# Reading an Interface: A Minibinder on a Four-Helix Bundle

The target is a four helix bundle protein from Bacteria; the sequence shown may be only one domain of it.

Target sequence: MEETDLFRVFNDLAKEAWDLTLAWPALAQDILGKQFVRAIDSVGANLVGGDGRYSDAEALHFFEFARGSARESAFWIRQAVQRSLIVPQQADQMLKRIESGQKMLNSLINYRRRTKNKGIVRETVSIYRLGTLSHLAPSAPRLAPGASFQISHGGDL

The binder is a minibinder of 65 residues, itself built from helices.

Starting binder sequence: MLFGVSFDDVEGLSKKDKKKLYKKLFKKFYKTGKKLYKEKETDKAYDITDEAIKFFSEYRERFLN

The predicted pose of the binder on its target:
Amino acid sequence: MEETDLFRVFNDLAKEAWDLTLAWPALAQDILGKQFVRAIDSVGANLVGGDGRYSDAEALHFFEFARGSARESAFWIRQAVQRSLIVPQQADQMLKRIESGQKMLNSLINYRRRTKNKGIVRETVSIYRLGTLSHLAPSAPRLAPGASFQISHGGDL
Amino acid sequence: MLFGVSFDDVEGLSKKDKKKLYKKLFKKFYKTGKKLYKEKETDKAYDITDEAIKFFSEYRERFLN
Repeated sequence: MEETDLFRVFNDLAKEAWDLTLAWPALAQDILGKQFVRAIDSVGANLVGGDGRYSDAEALHFFEFARGSARESAFWIRQAVQRSLIVPQQADQMLKRIESGQKMLNSLINYRRRTKNKGIVRETVSIYRLGTLSHLAPSAPRLAPGASFQISHGGDL
Repeated sequence: MLFGVSFDDVEGLSKKDKKKLYKKLFKKFYKTGKKLYKEKETDKAYDITDEAIKFFSEYRERFLN
């Protein structure tokens, strides 16, 4: 895993969480699955919300919320282990990946606090490139000139 | 609409007041979300976040460009 992309880490986890919970009994899906999937999806939503916006302070707030959602995701994985809904080895792998993403997120938060406090001019860093990913590519983008943005997809949350 | 503020309410403001209102709403969003996360009412935090992302994105596009 040399390509460390904060958004990609949690996006991959969200896909795995979706596939995992689909196999659960209906009661488990309703009580735990919905909460787990929503928590992990909210990490991505907050990362998108913090991407490339008006100020470091705004971005920082979204990233702090993403961190809270990541902590909740870990909580639900541990609850699922207690109920034998996930094999411990898989849970450990997912928890380690969440921890890796949390470390990246903490680094991002600390970096943004420094630039906010020092007034450092910086280039915008996008942690998600919606147009590039949905590019021209696949998911029903509107490529017609007048409108463009396909955007409601992807992390549409 | 976020915190009872609609875009119709924003439209009539001066450019300066539009920016001031945006910052006020964003600060309120942050304080509200932070409290909800702390109290473990995360479903509500996720609800308001979903609304806020859409609202602030459109607010910036329509009024702050």

The site is mostly helical. One part is nonpolar, formed by the target's Ala45, Gly49, Phe62 and Phe65. Around it lie polar and charged residues: the target's Arg38, Glu58, His61, Glu64, Ser69 and Glu72. A loop adds the target's Tyr54.

The starting binder meets this surface with two helices. From helix 2, its Tyr22, Phe26, Phe29, Tyr30 and Tyr37 lay a row of aromatic rings on the target. From helix 3, its Asp43, Asp47 and Asp50 form salt bridges with the target's Arg38, its Thr42 and Tyr46 reach the target's Glu72, its Ile53 fills the nonpolar patch, and its Arg60 rests on the target's Tyr54.

Everything below, structures and outcomes alike, is computed from predicted complexes and not measured at the bench. Each design is compared with the best design so far.

## Design 1: positions 30, 37 and 46

Swapped into the starting binder, the p.Tyr30Phe/p.Tyr37Asn/p.Tyr46Phe change is predicted to impair binding to the target severely. The starting binder stays the best design so far. In it, Tyr30 hydrogen-bonds to the target's Glu64, Tyr37 to the target's Phe65 backbone and Ser69, and Tyr46 to the target's Glu72. The changed binder has no reliably predicted placement, so its new contacts can't be read. A likely factor is lost polarity, since phenylalanine has no hydroxyl, but three changes came together and none can be singled out.

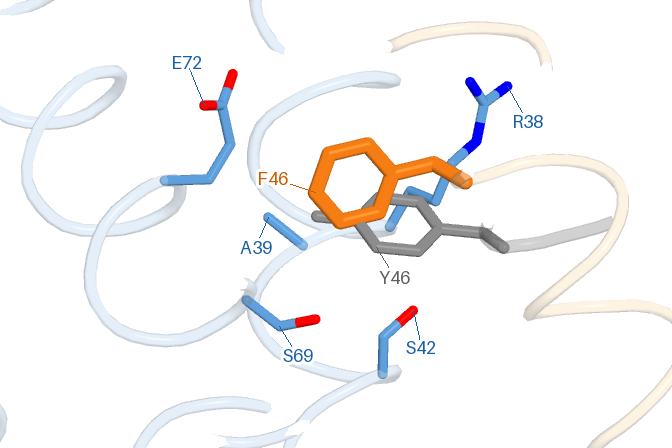
Close-up of p.Tyr46Phe, with the old side chain gray, the new one orange, and the target's Arg38, Ala39, Ser42, Ser69 and Glu72 blue. Here and below, any dashes link polar atoms that lie close in one sampled model; the discussion ignores those that don't recur across predictions.

## Design 2: positions 22 and 64

The binder bearing p.Tyr22Met/p.Leu64Met is expected to stick to the target less well than the best design so far, which is kept. Tyr22, on helix 2, lies against the target's Glu58 and hydrogen-bonds to it. Leu64 sits in a loop near the end of the chain and has no steady contact to lose. Methionine can't replace tyrosine's hydrogen bond, which may be part of the cost. The model is unsure where this variant docks, so that remains an inference.

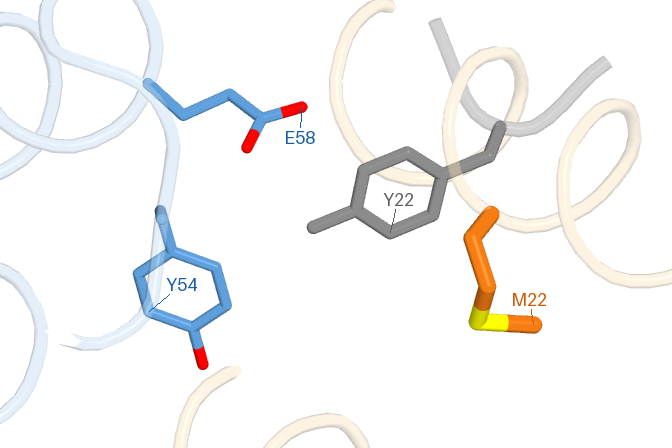
Close-up of p.Tyr22Met, with the target's Tyr54 and Glu58.

## Design 3: positions 26, 37 and 53

Here p.Phe26Asn/p.Tyr37Ala/p.Ile53Met is predicted to lower binding by a large margin, and nothing is carried forward. Phe26 had covered the target's Glu58, His61 and Phe62; Tyr37 had bonded to the target's Phe65 backbone and Ser69; Ile53 had filled the patch made by the target's Ala45, Gly49 and Phe62. Asparagine is a polar stand-in for a greasy ring, and alanine is too small to do tyrosine's work. Either could contribute, but the predicted pose is too uncertain to show which matters.

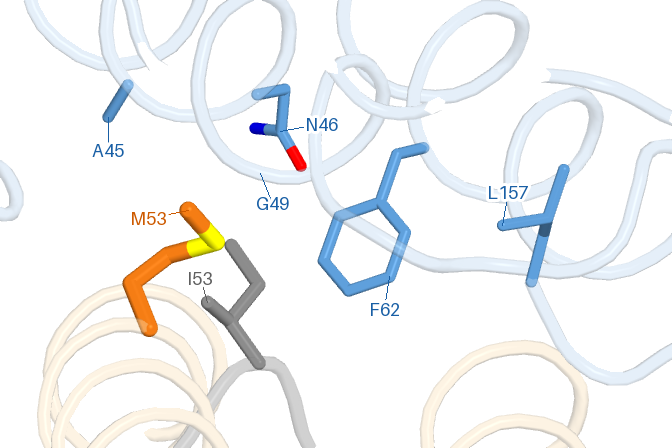
Close-up of p.Ile53Met, with the target's Ala45, Asn46, Gly49, Phe62 and Leu157.

## Design 4: positions 26 and 37

For the p.Phe26Met/p.Tyr37Trp variant, the prediction is that it binds the target about the same. The best design so far is unchanged. This time the new contacts can be read, though the whole pose shifts. Met26 still covers the target's Glu58, His61 and Phe62. Trp37 rests on the target's Phe65, Gly68 and Ser69 but gives up Tyr37's hydrogen bonds. Perhaps the broad tryptophan surface makes up for the lost polar contacts; with two changes and a moved binder, that is only a suggestion.

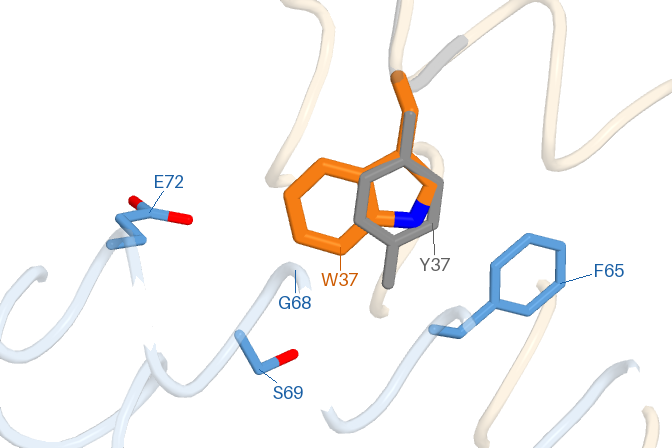
Close-up of p.Tyr37Trp, the old binder laid onto the new pose, with the target's Phe65, Gly68, Ser69 and Glu72.

## Design 5: positions 29, 53 and 64

Our model estimates that p.Phe29Tyr/p.Ile53Met/p.Leu64Ile diminishes binding, and the change is dropped. Phe29 had rested on the target's Phe62 and Phe65, and Ile53 on the target's Ala45, Gly49 and Phe62. Loop residue Leu64 had no steady contact. Tyrosine brings a polar hydroxyl to a place where the ring meets other rings, which may suit it poorly. No trustworthy pose emerges to test this, and the three effects can't be separated.

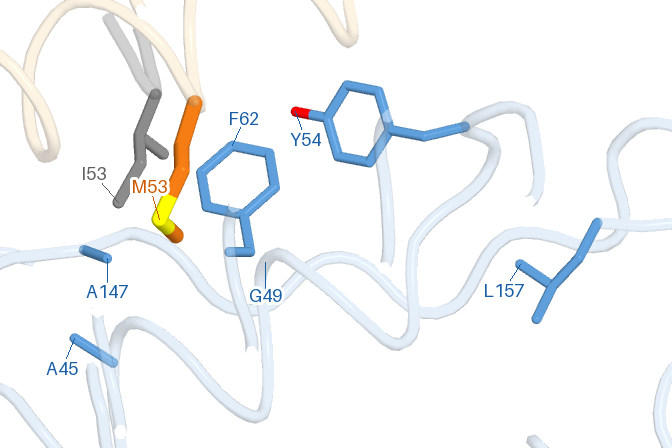
Close-up of p.Ile53Met, with the target's Ala45, Gly49, Tyr54, Phe62, Ala147 and Leu157.

## Design 6: positions 46 and 53

Swapped into the best design so far, the p.Tyr46Gln/p.Ile53Leu change is predicted to impair binding to the target strongly, so the earlier design stands. Tyr46 is the busiest residue on helix 3: it spreads over the target's Arg38, Ala39, Ser42, Ser69 and Glu72 and hydrogen-bonds to that glutamate. Glutamine is polar but has no ring to cover so much ground, a probable weakness. Leucine at 53 is still nonpolar, though shaped differently from isoleucine. The docking is left unresolved, and so is the share of blame.

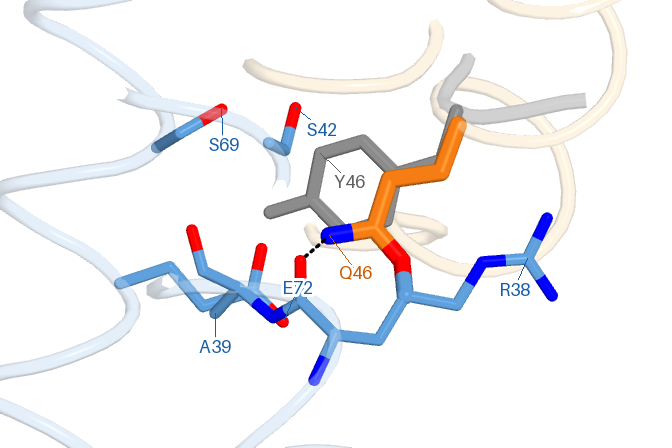
Close-up of p.Tyr46Gln, with the target's Arg38, Ala39, Ser42, Ser69 and Glu72.

## Design 7: positions 37 and 53

The binder bearing p.Tyr37Trp/p.Ile53Phe is predicted to stick to the target far worse than the best design so far, which remains in place. Trp37 also appeared in design 4, where the outcome was level, so it need not be ruinous in itself. That draws attention to Phe53, whose bulky ring may not fit where isoleucine had met the target's Ala45, Gly49 and Phe62. The partner change differs between the two designs, however, and this one has no dependable pose.

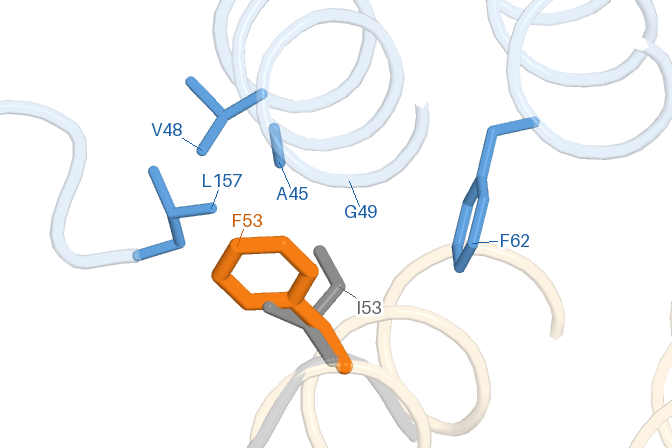
Close-up of p.Ile53Phe, the variant laid onto the earlier design's pose, with the target's Ala45, Val48, Gly49, Phe62 and Leu157.

## Design 8: positions 22, 26 and 64

Here p.Tyr22Leu/p.Phe26Met/p.Leu64Arg is expected to lower binding greatly, and none of it is kept. Met26 was tolerated beside Trp37 in design 4, but now it comes with two other changes. Leu22 can't make the hydrogen bond that Tyr22 formed with the target's Glu58, a reasonable suspect. Arg64 puts a charge where the old leucine had no steady contact. With no clear placement for the variant, the contacts can't settle the matter.

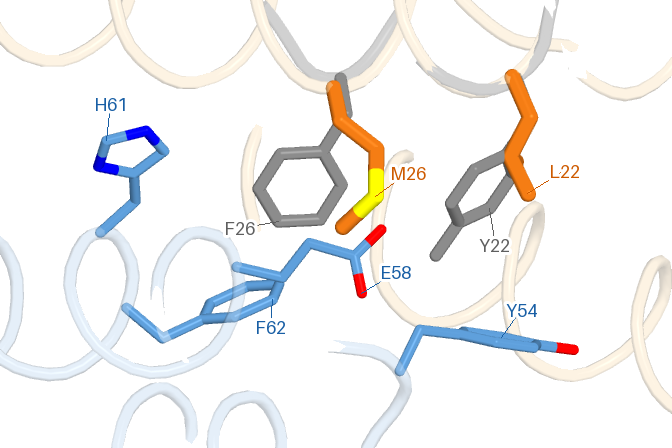
Close-up of p.Tyr22Leu and p.Phe26Met, the variant laid onto the earlier design's pose, with the target's Tyr54, Glu58, His61 and Phe62.

## Design 9: positions 26, 30 and 53

For the p.Phe26Asn/p.Tyr30Gln/p.Ile53Ala variant, the prediction is much worse binding to the target, and the best design so far holds. Phe26 and Tyr30 had both lain on the target's His61, with Tyr30 also touching Glu64 and Phe65 there. Ile53 had filled the nonpolar patch. The changes trade two rings for polar chains and shrink the isoleucine to alanine, so a loss of nonpolar surface is the likeliest reading. The model can't say with confidence how this binder would sit.

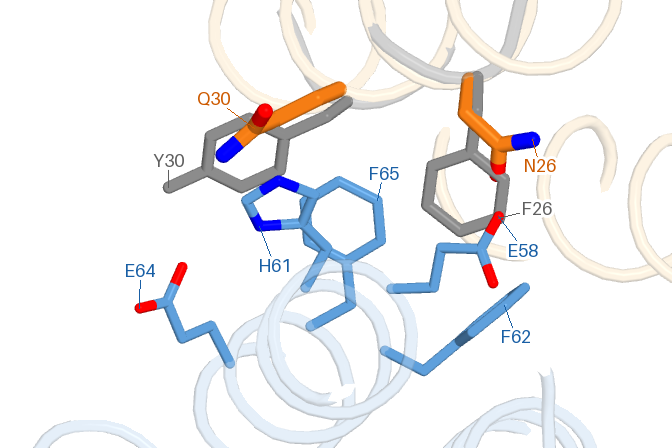
Close-up of p.Phe26Asn and p.Tyr30Gln, the variant laid onto the earlier design's pose, with the target's Glu58, His61, Phe62, Glu64 and Phe65.

## Design 10: positions 29 and 53

Our model estimates that p.Phe29Leu/p.Ile53Asn diminishes binding heavily, and the change is not adopted. Phe29 had rested on the target's Phe62 and Phe65; leucine stays nonpolar but gives up the ring. Asn53 is the more drastic swap in kind, placing a polar amide against the target's Ala45, Gly49 and Phe62. That mismatch may well weigh on the result, though the pair was never split and the modelled pose is unreliable.

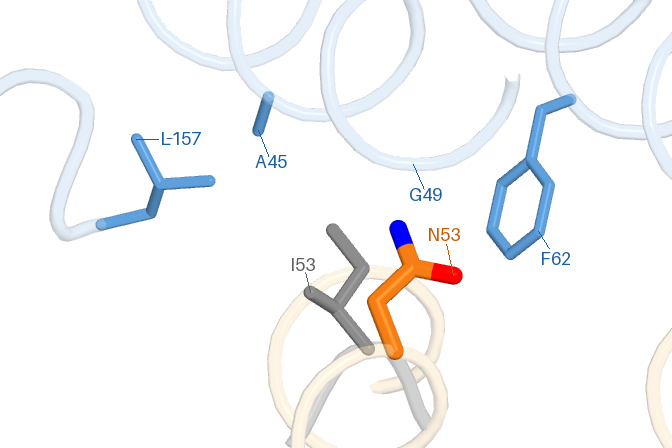
Close-up of p.Ile53Asn, the variant laid onto the earlier design's pose, with the target's Ala45, Gly49, Phe62 and Leu157.

## Design 11: positions 22 and 53

Swapped into the best design so far, the p.Tyr22Met/p.Ile53Lys change is predicted to impair binding to the target badly; the earlier design carries on. Met22 was also part of design 2, where the predicted loss was smaller. Lys53 brings a positive charge to the nonpolar patch where isoleucine had sat, and burying a charge against greasy neighbors is usually costly. That is a plausible reason for the larger loss, but no firm pose backs it up.

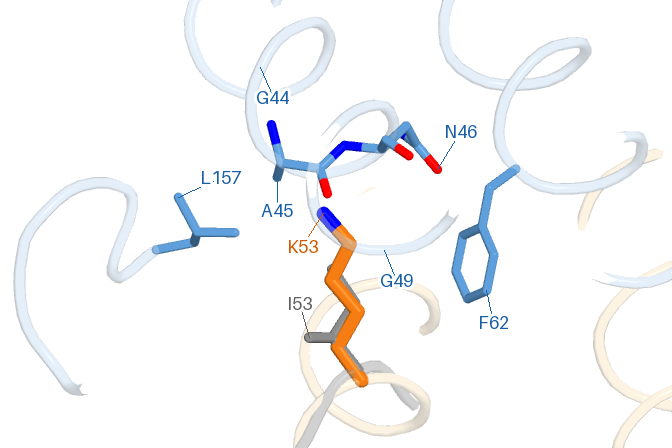
Close-up of p.Ile53Lys, the variant laid onto the earlier design's pose, with the target's Gly44, Ala45, Asn46, Gly49, Phe62 and Leu157.

## Design 12: positions 26 and 46

The binder bearing p.Phe26Trp/p.Tyr46Phe is predicted to stick to the target far less well than the best design so far, which is retained. Trp26 is still aromatic but larger than the phenylalanine that covered the target's Glu58, His61 and Phe62. Phe46 keeps a ring but can't hydrogen-bond to the target's Glu72 as Tyr46 did. Extra bulk, the missing hydroxyl or both could be at fault; the uncertain docking doesn't tell them apart.

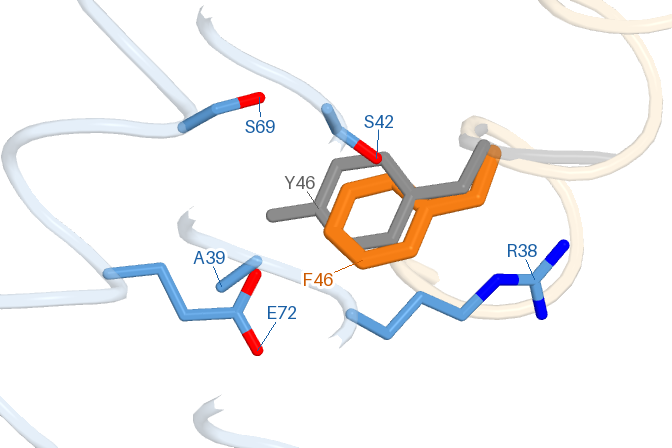
Close-up of p.Tyr46Phe, the variant laid onto the earlier design's pose, with the target's Arg38, Ala39, Ser42, Ser69 and Glu72.

## Design 13: positions 37 and 57

Here p.Tyr37Arg/p.Ser57His is predicted to raise binding, and both changes are carried forward in a new best design. The pose shifts somewhat. Arg37 still hydrogen-bonds to the target's Phe65 backbone and Ser69 and still rests on Phe65, though it leaves the target's Gly68. His57, on helix 3, replaces a serine that had no steady contact, and it only grazes the target's Tyr54. Arginine's long polar chain seems able to do tyrosine's bonding job, but the gain belongs to the pair.

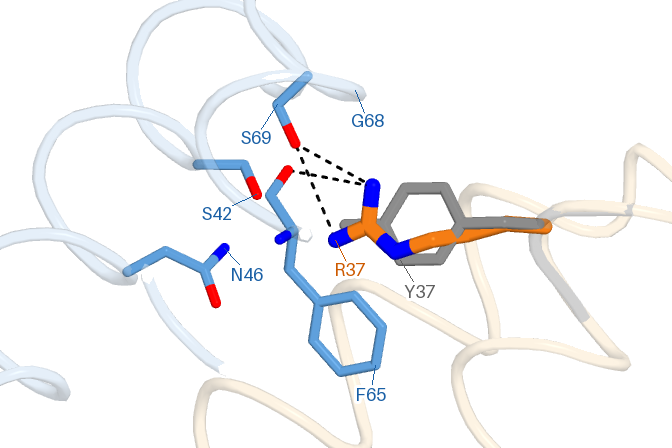
Close-up of p.Tyr37Arg, the old binder laid onto the new pose, with the target's Ser42, Asn46, Phe65, Gly68 and Ser69.

## Design 14: positions 30, 49 and 59

For the p.Tyr30Val/p.Thr49Asn/p.Tyr59Phe variant, the prediction is better binding to the target, so all three changes join the best design so far. Val30 keeps only the contact with the target's His61, losing Phe65 and the hydrogen bond to Glu64. Asn49 does more than the threonine it replaces: it hydrogen-bonds to the target's Asn46 and rests on Phe65. Position 59 has no steady contact before or after.

The binder also shifts. Its Phe29 swaps the target's Phe65 for His61, its Tyr46 gains Phe65 and a hydrogen bond to Ser69, and its Thr42 lets go of Glu72. Asn49's new polar contact may help, but the gain is shared among three changes and a moved pose.

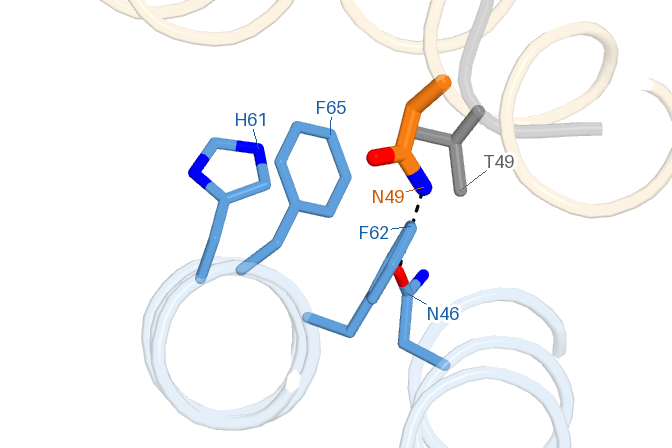
Close-up of p.Thr49Asn, with the target's Asn46, His61, Phe62 and Phe65.

## Design 15: positions 26 and 29

Our model estimates that p.Phe26Ile/p.Phe29Ile diminishes binding by a wide margin, and the phenylalanines stay. The pose is readable, though shifted. Ile26 keeps the target's Glu58 and Ile29 keeps His61, but both lose the target's Phe62. Elsewhere the binder's Asp43 drops its salt bridge and backbone hydrogen bond to the target's Arg38. There are gains too: the binder's Asn49 bonds to His61, its Phe56 meets Phe62 and its Arg60 pairs with Glu58. They don't make up the predicted loss, perhaps because isoleucine offers no ring to the target's Phe62.

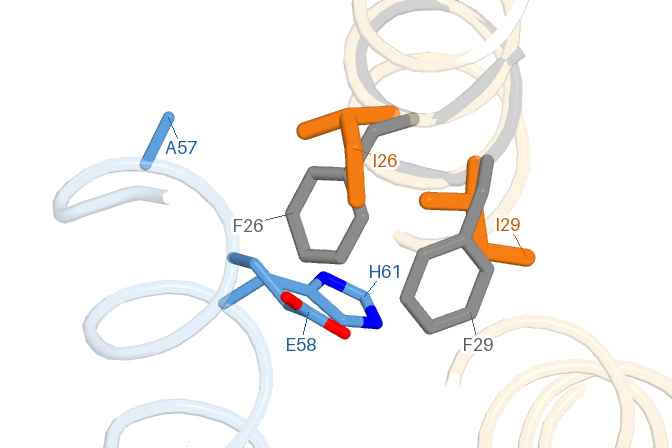
Close-up of p.Phe26Ile and p.Phe29Ile, the old binder laid onto the new pose, with the target's Ala57, Glu58 and His61.

## Design 16: positions 26 and 46

Swapped into the best design so far, the p.Phe26Asp/p.Tyr46Lys change is predicted to impair binding to the target drastically, and it goes no further. Asp26 sets a negative charge beside the target's Glu58, also negative, where a ring had been. Lys46 sets a positive charge near the target's Arg38 and gives up the ring that had spread across the site. Like charges repel, so both swaps look unfavorable, although the variant's own contacts can't be predicted with any certainty.

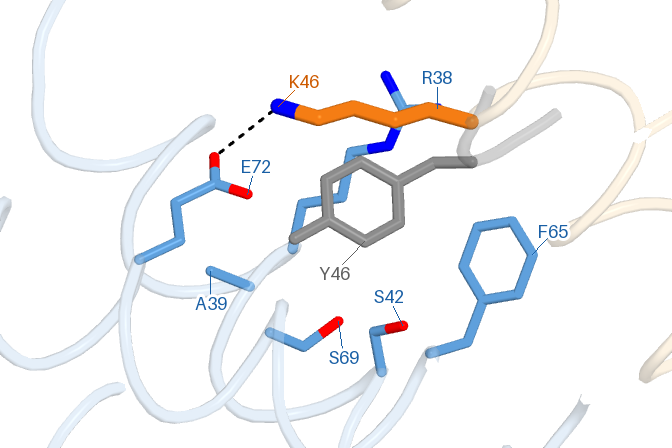
Close-up of p.Tyr46Lys, with the target's Arg38, Ala39, Ser42, Phe65, Ser69 and Glu72.

## Design 17: positions 7 and 52

The binder bearing p.Phe7Leu/p.Ala52Gly is predicted to stick to the target far better than the best design so far, and both changes are carried forward. Position 7 is on helix 1 and position 52 on helix 3, and neither has a steady contact with the target before or after. The one listed difference at the interface is a loss: the binder's Tyr46 no longer hydrogen-bonds to the target's Ser69. The contacts don't explain this large gain.

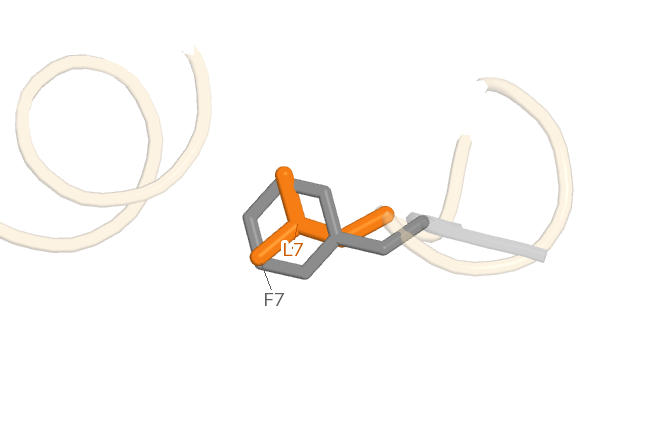
Close-up of p.Phe7Leu, the old binder laid onto the new pose, with no target residue close enough to be drawn.

## Design 18: positions 22, 26 and 46

Here p.Tyr22Ile/p.Phe26Tyr/p.Tyr46Phe is expected to lower binding sharply, and the best design so far is untouched. Ile22 loses all steady contact with the target's Glu58. Tyr26 hydrogen-bonds to the backbone of the target's Ala57 and Glu58 but leaves His61 and Phe62. Phe46 still lies on the target's Arg38, Ala39, Ser42, Phe65 and Glu72, but without the hydrogen bond to Glu72. The pose shifts, and the binder's Asp43 loses its backbone hydrogen bond to Arg38. Lost polar contacts are a fair explanation, shared among the three changes.

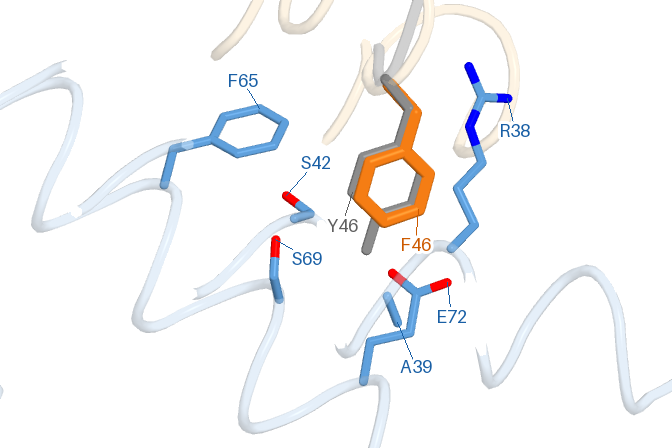
Close-up of p.Tyr46Phe, with the target's Arg38, Ala39, Ser42, Phe65, Ser69 and Glu72.

## Design 19: positions 30, 41 and 49

For the p.Val30Tyr/p.Glu41Lys/p.Asn49Pro variant, the prediction is far worse binding to the target, and none of the changes is accepted. Tyr30 restores the starting residue where valine had touched the target's His61. Lys41 reverses a charge in a loop with no steady contact. Pro49 removes the asparagine that bonded to the target's Asn46, and proline generally fits poorly inside a helix, which makes it a natural suspect. The binder's placement is unclear, so the suspicion stays unproven.

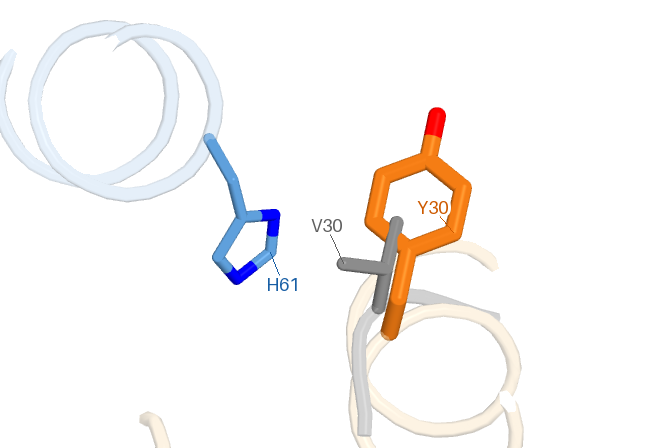
Close-up of p.Val30Tyr, the variant laid onto the earlier design's pose, with the target's His61.

## The best design overall

The best design overall is the one reached at design 17. It carries p.Phe7Leu/p.Tyr30Val/p.Tyr37Arg/p.Thr49Asn/p.Ala52Gly/p.Ser57His/p.Tyr59Phe and is predicted to bind far better than the starting binder. Its modelled interface is confident, and its His57 now rests on the target's Leu143.

Final binder sequence: MLFGVSLDDVEGLSKKDKKKLYKKLFKKFVKTGKKLRKEKETDKAYDINDEGIKFFHEFRERFLN

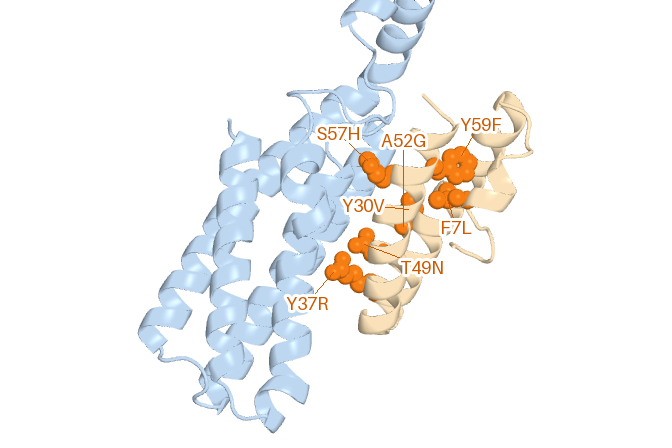
The whole final complex, with the target pale blue, the binder pale orange, and the side chains that differ from the start shown as orange spheres.

## What this target wants from a binder

Every design changed at least two positions, so these lessons are what the predictions favor, not proof about single residues.

Helix 3 of the binder carries much of the interface. At position 46 the predictions favor tyrosine, which pairs a broad ring with a hydrogen bond to the target's Glu72; every design with phenylalanine, glutamine or lysine there fared worse. At position 53 they favor isoleucine against the target's Ala45 and Phe62. Smaller, larger, polar, charged and even similar nonpolar replacements all came in losing designs. Asparagine suits position 49, where it bonds to the target's Asn46, while proline is best avoided. The acids at 43, 47 and 50 face the target's Arg38. They were never changed, but their charge fits and is worth keeping.

On helix 2, tyrosine at 22 suits the target's Glu58, and no nonpolar replacement held up. Phenylalanine is favored at 26 and 29, near the target's Phe62 and His61. Methionine at 26 drew level once and lost once, so it is a doubtful substitute. Position 37 rewards a long side chain that can hydrogen-bond to the target's Ser69 and Phe65 backbone: arginine came with a gain, tryptophan gave mixed results, and the short asparagine and alanine appeared only in losing designs. Position 30 is more forgiving, since a small valine came with a gain despite making fewer contacts.

Avoid polar or charged side chains against the nonpolar patch, and avoid stripping the hydroxyl from Tyr46. Finally, look beyond the interface: the changes at 7 and 52 came with a large predicted gain that no contact accounts for.